# Designing a minibinder for a Shewanella protein

The target is the Shewanella protein annotated as "Prokaryotic membrane lipoprotein lipid attachment site", or possibly one domain of it.

Target sequence: MMNINNFLSFTVLIATITACSPQTPEWVLYGNINGLNRQEWSGATNEQQLGTAAYWLLSFERKGWLDDPRLIKNDNFKPTAATLRNCINDYLSFSDEETNAIVDKCVQINRWSHLSK

Starting binder sequence: SEKLERLKAELTELAKFFKARHKRALAELAAAEGSSEEEQEALRQNLVDIKDAFGEKIKEIIARGESEDDAKQLADAVVALFKDGGLEEMFSQ

Predicted structure:
């Protein structure tokens, strides 16, 4: 049987874990954290595409590939993700490349990373 | 050289991308009929901005040529894209 001290320790641990959870905006959560390939992207809603673009930007930031991290901060995040989504759709209209390659090109053409090729 | 051919391929891809981006921006302006004059003017300015951005990217690629001969060949490739790639129509609007 769990005594009062063990119960309190368990309760604090649960609260601590919850308080340390990532602060991912709700609009991002509609996206796929693992990305979407061409077929999945074409069948995705605008909201799913936008959230997925946001996850790609977060991945680039985690890898140190964004020159200006403010691109994904606060009120800049959603507009930046929308720009990436639009760029991907523009590339898809003429290119047979997969979305991973297109994302890299979009980051380069928008000058978001000097390290992207 | 292999670098020159890669830069020419990059120019061709860039032209296709900006053509697609321009087509989408035109559609956005057309769909904004009935919106505020301020929104319509911003969309018209976006068309100008797209053309300017394309010009700047062309200059960047040409500047990456390793010799004056390379830069000239890249400039000739741009002219060919205007004649054969349909870019004339983009800049005539």
């Amino acid at each position: 049987m769990m005594n009062i001290n063990n119960f309190l320790s368990f309760t604090v641990l649960i609260a601590t874990i919850t308080a340390c959870s990532p602060q991912t905006p709700e609009w991002v959560l509609y996206g796929n954290i693992n990305g979407l390939n061409r077929q999945e992207w074409s069948g995705a809603t605008n909201e799913q595409q936008l959230g997925t673009a946001a996850y790609w930007l977060l991945s680039f930031e985690r890898k140190g590939w964004l020159d200006d991290p403010r691109l994904i901060k606060n009120d800049n995040f959603k507009p930046t993700a929308a720009t990436l989504r639009n760029c991907i759709n523009d590339y898809l209209s003429f290119s047979d490349e997969e979305t991973n390659a297109i994302v890299d090109k979009c980051v380069q053409i928008n000058r978001w990373s000097h390290l992207s090729k | 050289s292999e670098k020159l051919e890669r830069l020419k391929a990059e120019l061709t891809e860039l032209a296709k991308f900006f053509k697609a981006r321009h087509k989408r921006a035109l559609a956005e302006l057309a769909a904004a009929e009935g919106s505020s004059e301020e929104e319509q003017e911003a969309l018209r300015q976006n068309l100008v901005d797209i053309k300017d951005a394309f010009g700047e990217k062309i200059k960047e690629i040409i500047a990456r040529g390793e010799s004056e001969d390379d830069a000239k060949q890249l400039a000739d490739a741009v002219v060919a894209l205007f004649k054969d790639g349909g870019l004339e129509e983009m800049f005539s609007q």

All structures and binding outcomes here are computational predictions, and none has been measured.

## Trial 1: E41→A/K57→Y

What happens when binder helix 2 gives up two charges? Predicted affinity is higher, and this becomes the working design. Y57 keeps the lysine's hydrogen bond to the backbone of target I109 and adds packing against target I109 and R111. It also removes a positive charge beside R111. Position 41 makes no lasting contact, so the tyrosine is the likelier cause, though it is not tested alone.

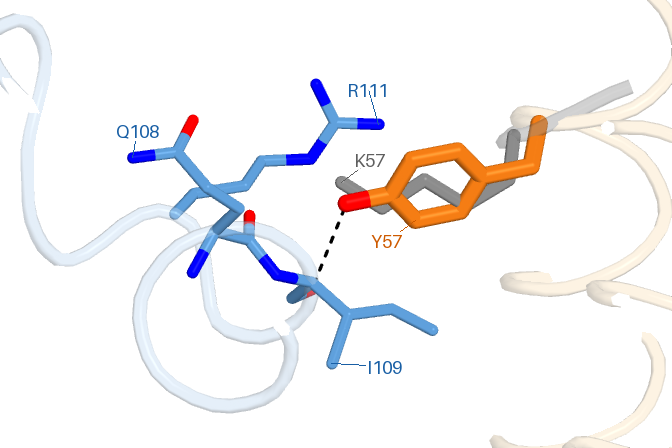
K57→Y beside target Q108, I109 and R111, with the old side chain gray, the new one orange and target residues blue. Dashes in these pictures mark polar contacts in a single prediction; the text counts only contacts that most of the models share.

## Trial 2: E68→P/K72→E

Do a proline and a charge reversal in helix 3 matter? Predicted affinity is about the same. Neither position engages the target before or after, and the changes are dropped.

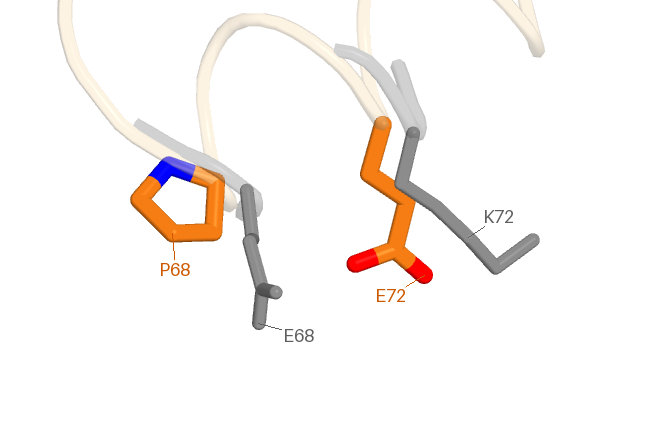
E68→P/K72→E, with no target residue close enough to draw.

## Trial 3: L26→K/A27→G/G85→Y

What about lysine and glycine in helix 1, with tyrosine in helix 3? Predicted affinity hardly moves, so the working design stands. Old and new residues alike lack a stable target contact.

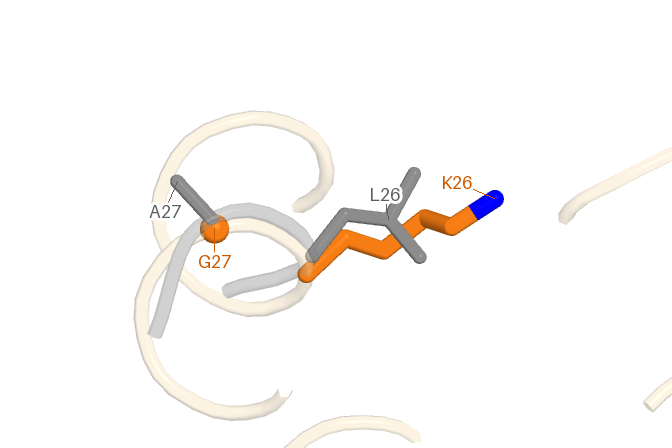
L26→K/A27→G, with no target residue in range.

## Trial 4: F17→Q/F18→G/R24→M

How does helix 1 respond to replacing two rings and an arginine? Predicted affinity is far lower. In the working design, F17 nestles among target C87, D90, Y91, F94 and I109, and F18 also meets I109. Binder R24 lies against target N86 and forms a salt bridge with D90.

The variant sits differently: Q17 grazes target S93 and F94, G18 loses contact, and M24 rests on target D90, Y91 and F94. Lost aromatic packing and lost charge pairing may both contribute.

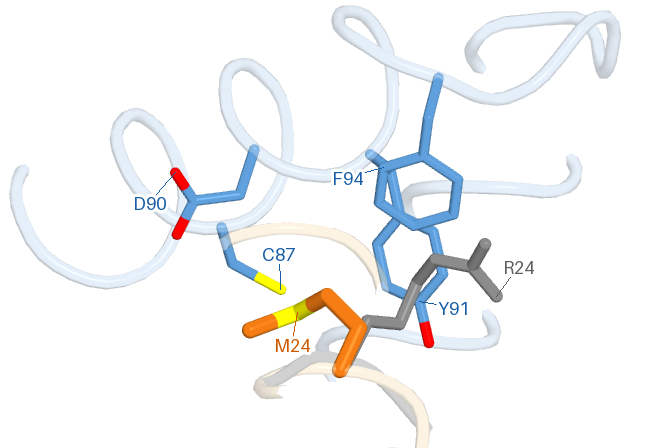
R24→M with target C87, D90, Y91 and F94, the old binder overlaid on the new pose.

## Trial 5: A53→Q/G55→V/A77→H

What do larger side chains in helices 2 and 3 bring? Predicted affinity is higher, and all three join the working design. None makes a consistent target contact, so contacts do not explain the gain. Replacing a flexible glycine might steady helix 2, but that is conjecture.

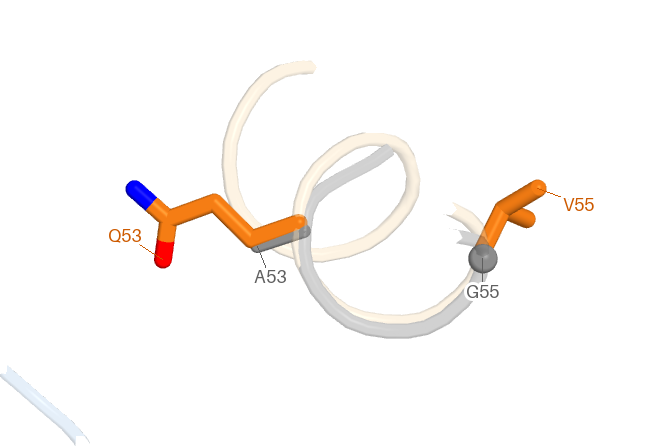
A53→Q/G55→V, with no target residue near enough to show.

## Trial 6: L14→F/R21→E/E60→H

How do added bulk and altered charges in helices 1 and 2 play out? They give far lower predicted affinity, and the binder cannot be placed reliably. Beforehand, L14 brushes target I109, R21 brushes target D90, and E60 forms a salt bridge with target R111. Binder E21 could repel D90, while a mostly neutral histidine would probably weaken the pairing with R111.

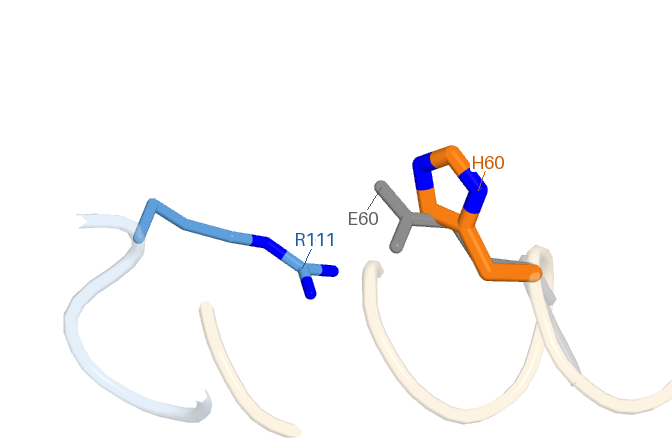
E60→H near target R111, the variant overlaid on the earlier pose.

## Trial 7: E68→P/K72→E

Does this helix 3 pair behave differently in the updated working design? Predicted affinity is again essentially unchanged. Both positions remain out of contact, and neither change is kept.

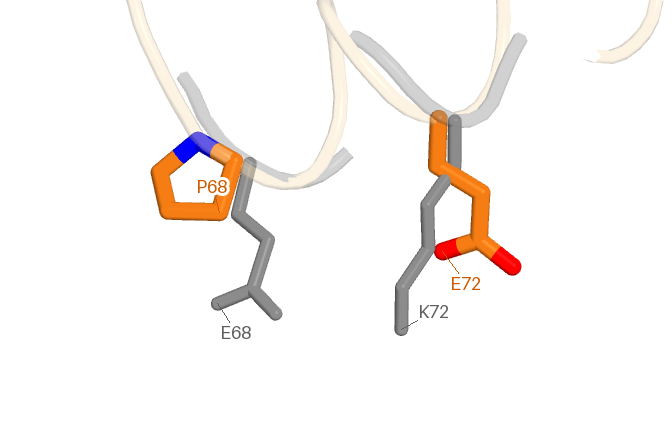
E68→P/K72→E, with no target residue within drawing distance.

## Trial 8: A20→R/R24→G/Y57→F

What if helix 1 carries its arginine a turn earlier and position 57 sheds its hydroxyl? The result is far lower predicted affinity. A20 and R24 both touch target D90, whereas R20 and G24 find no lasting partner. The binder shifts, putting F57 against target Y91, K105, Q108 and I109. In this combination, a nearby arginine apparently cannot stand in for R24.

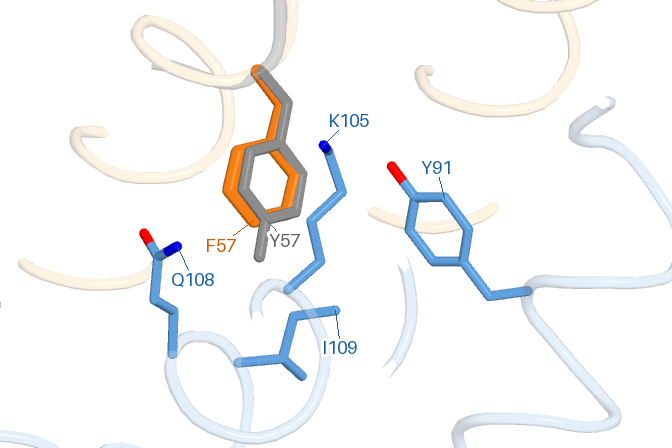
Y57→F with target Y91, K105, Q108 and I109, the old binder overlaid on the new pose.

## Trial 9: K16→L/K59→D/G85→Y

Where does one change in each helix lead? Predicted affinity is higher, and the working design takes all three. Like the lysine before it, L16 lies against target F94, but an uncharged, hydrophobic side chain plausibly suits that ring better. Positions 59 and 85 stay off the interface. Leucine is thus the natural explanation, although its effect is not isolated.

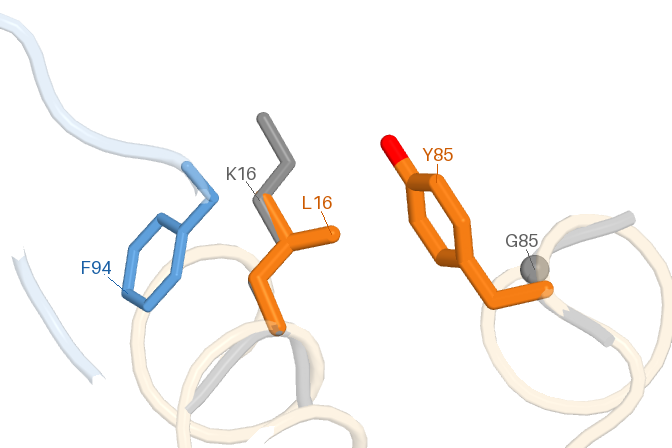
K16→L/G85→Y, with target F94 drawn.

## Trial 10: L16→F/F18→Q/Y57→I

What follows from adding a ring at position 16 and removing those at 18 and 57? Predicted affinity is lower. F16 still meets target F94, but Q18 lets go of target I109. I57 touches I109 without the tyrosine's hydrogen bond or its packing against target R111. New hydrogen bonds, from binder E13 to target Y91 and from binder Q53 to the I109 backbone, seem not to compensate.

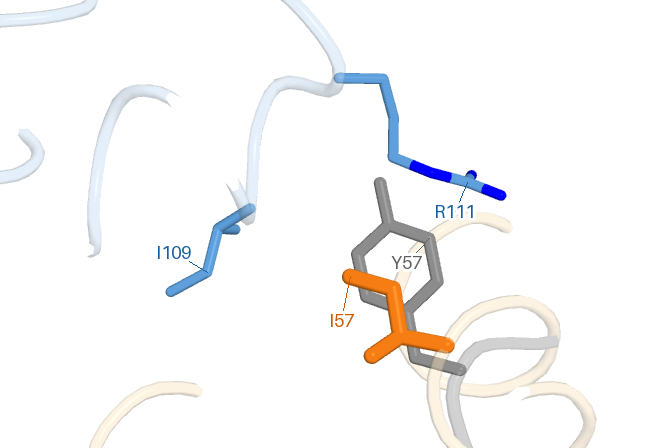
Y57→I beside target I109 and R111.

## Trial 11: E13→Y/L16→P/F18→M

How does helix 1 take tyrosine, proline and methionine together? Predicted affinity is far lower, with no dependable bound arrangement. The changes remove the acid that pairs with target K105 and replace side chains resting on target F94 and I109. Proline, lacking a backbone NH, may also distort the helix.

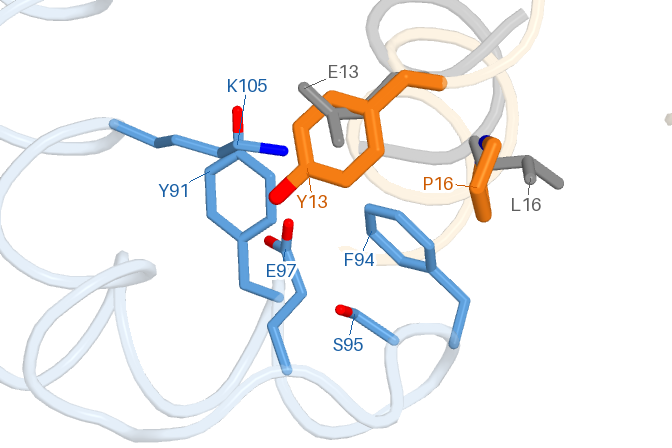
E13→Y/L16→P with target Y91, F94, S95, E97 and K105, the variant overlaid on the earlier pose.

## Trial 12: L14→R/Y57→A

What is the effect of arginine in helix 1 with alanine in helix 2? This pair has lower predicted affinity. R14 keeps the leucine's contact with target I109, but puts a charged residue beside a hydrophobic one. A57 loses all the tyrosine's target contacts, and binder F18 also leaves I109. The lost packing probably outweighs a new salt bridge from binder R21 to target D90.

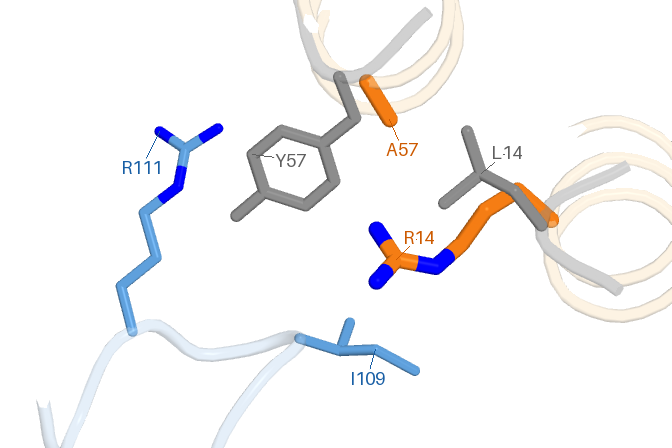
L14→R/Y57→A beside target I109 and R111.

## Trial 13: L16→A/F17→A/A20→S

Suppose three helix 1 positions all carry small side chains: what then? Predicted affinity is far lower, and no trustworthy placement emerges. Alanines probably cannot cover target F94 as L16 does, or fill the space F17 occupies. The role of serine, replacing the alanine against target D90, cannot be separated.

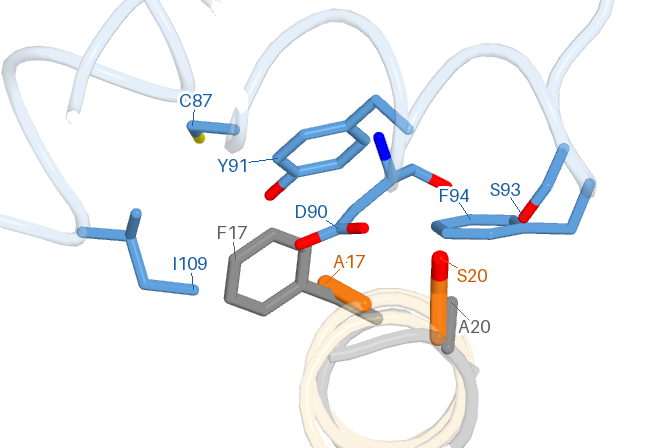
F17→A/A20→S with target C87, D90, Y91, S93, F94 and I109, the variant overlaid on the earlier pose.

## Trial 14: F17→M/R24→K/E60→D

How do chemically similar replacements in helices 1 and 2 fare? Their predicted affinity is far lower, and the binder's position becomes uncertain. Methionine lacks the flat ring of F17, while lysine and aspartate alter the reach of the charges that pair with target D90 and R111. Shape therefore seems to matter at one or more of these sites.

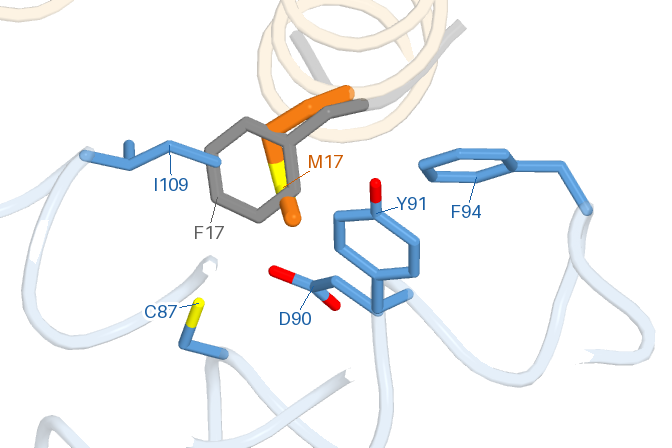
F17→M with target C87, D90, Y91, F94 and I109.

## Trial 15: L14→I/L16→F/F17→I

What comes of exchanging hydrophobic residues within helix 1? Predicted affinity ends up far lower. I14 only skims target I109, where leucine packs, and F16 stays on target F94. I17 retains the ring's neighbors except target C87, and binder Y57 gains a hydrogen bond to the backbone of target Q108. Isoleucine branches near the backbone, so it may fit both the site and the helix less well.

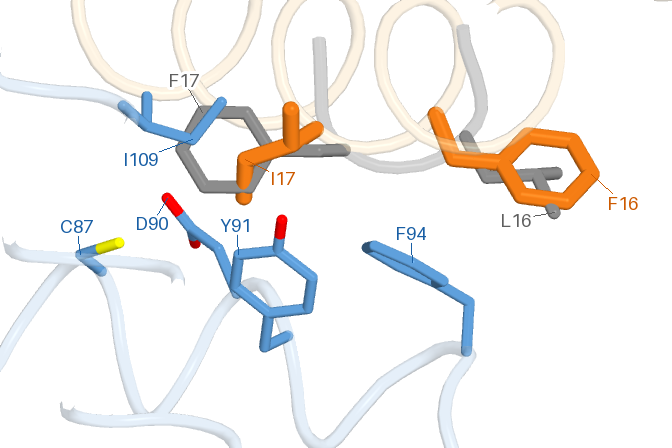
L16→F/F17→I with target C87, D90, Y91, F94 and I109.

## Trial 16: E13→Y/R24→M

What happens when two charged helix 1 residues become neutral? Far lower affinity is predicted. The salt bridges to target K105 and D90 both disappear, and the binder settles differently, with Y13 against target D90, Y91 and F94 and M24 out of contact. Since binder F17 is retained, this suggests that the charge pairs help orient the helix.

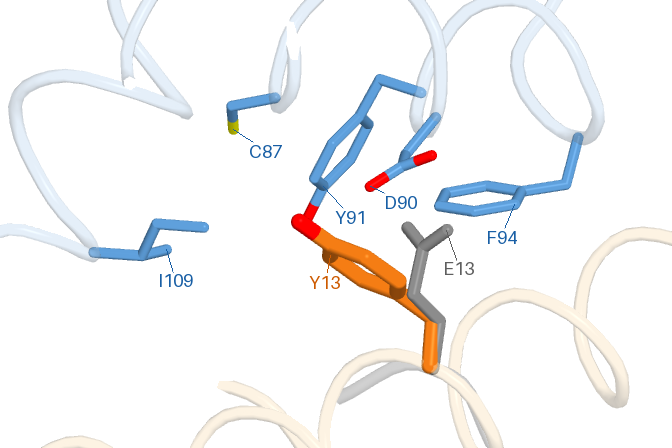
E13→Y with target C87, D90, Y91, F94 and I109, the old binder overlaid on the new pose.

## Trial 17: L14→R/E60→K

What does extra positive charge in helices 1 and 2 do? Predicted affinity is lower. K60 turns the salt bridge with target R111 into a likely repulsion. R14 still touches target I109, but binder F18 loses that contact, as in trial 12, and Y57 loses its hydrogen bond there. Binder E13 leaves target F94 and gains a hydrogen bond to target Y91. Either change could contribute to the decline.

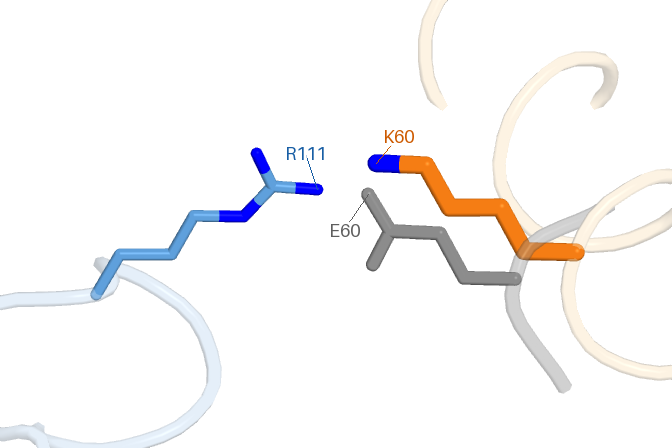
E60→K beside target R111.

## What this target wants from a binder

The best design is the working design from trial 9, carrying K16→L/E41→A/A53→Q/G55→V/K57→Y/K59→D/A77→H/G85→Y. Its predicted affinity is far higher than the starting binder's, and its interface is modelled with confidence.

Final binder sequence: SEKLERLKAELTELALFFKARHKRALAELAAAEGSSEEEQAALRQNLVDIKDQFVEYIDEIIARGESEDDAKQLADHVVALFKDYGLEEMFSQ

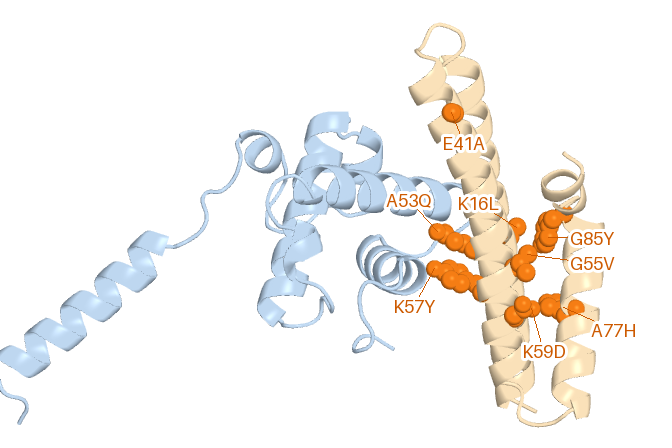
The final complex, with the target pale blue, the binder pale orange and side chains that differ from the start as orange spheres.

The predictions favor a hydrophobic center on binder helix 1: F17 among target C87, D90, Y91, F94 and I109, L16 on target F94, and L14 and F18 on target I109. Small A20 fits against target D90. On helix 2, they favor Y57, which packs against target I109 and R111 and hydrogen-bonds to the I109 backbone. Around this center they favor complementary charges, with binder E13, R24 and E60 paired to target K105, D90 and R111 respectively.

The predictions argue against shrinking or reshaping the central side chains, putting proline in the contacting stretch of helix 1, and removing or reversing the paired charges. Because every trial combines changes, these preferences are inferred from patterns across trials.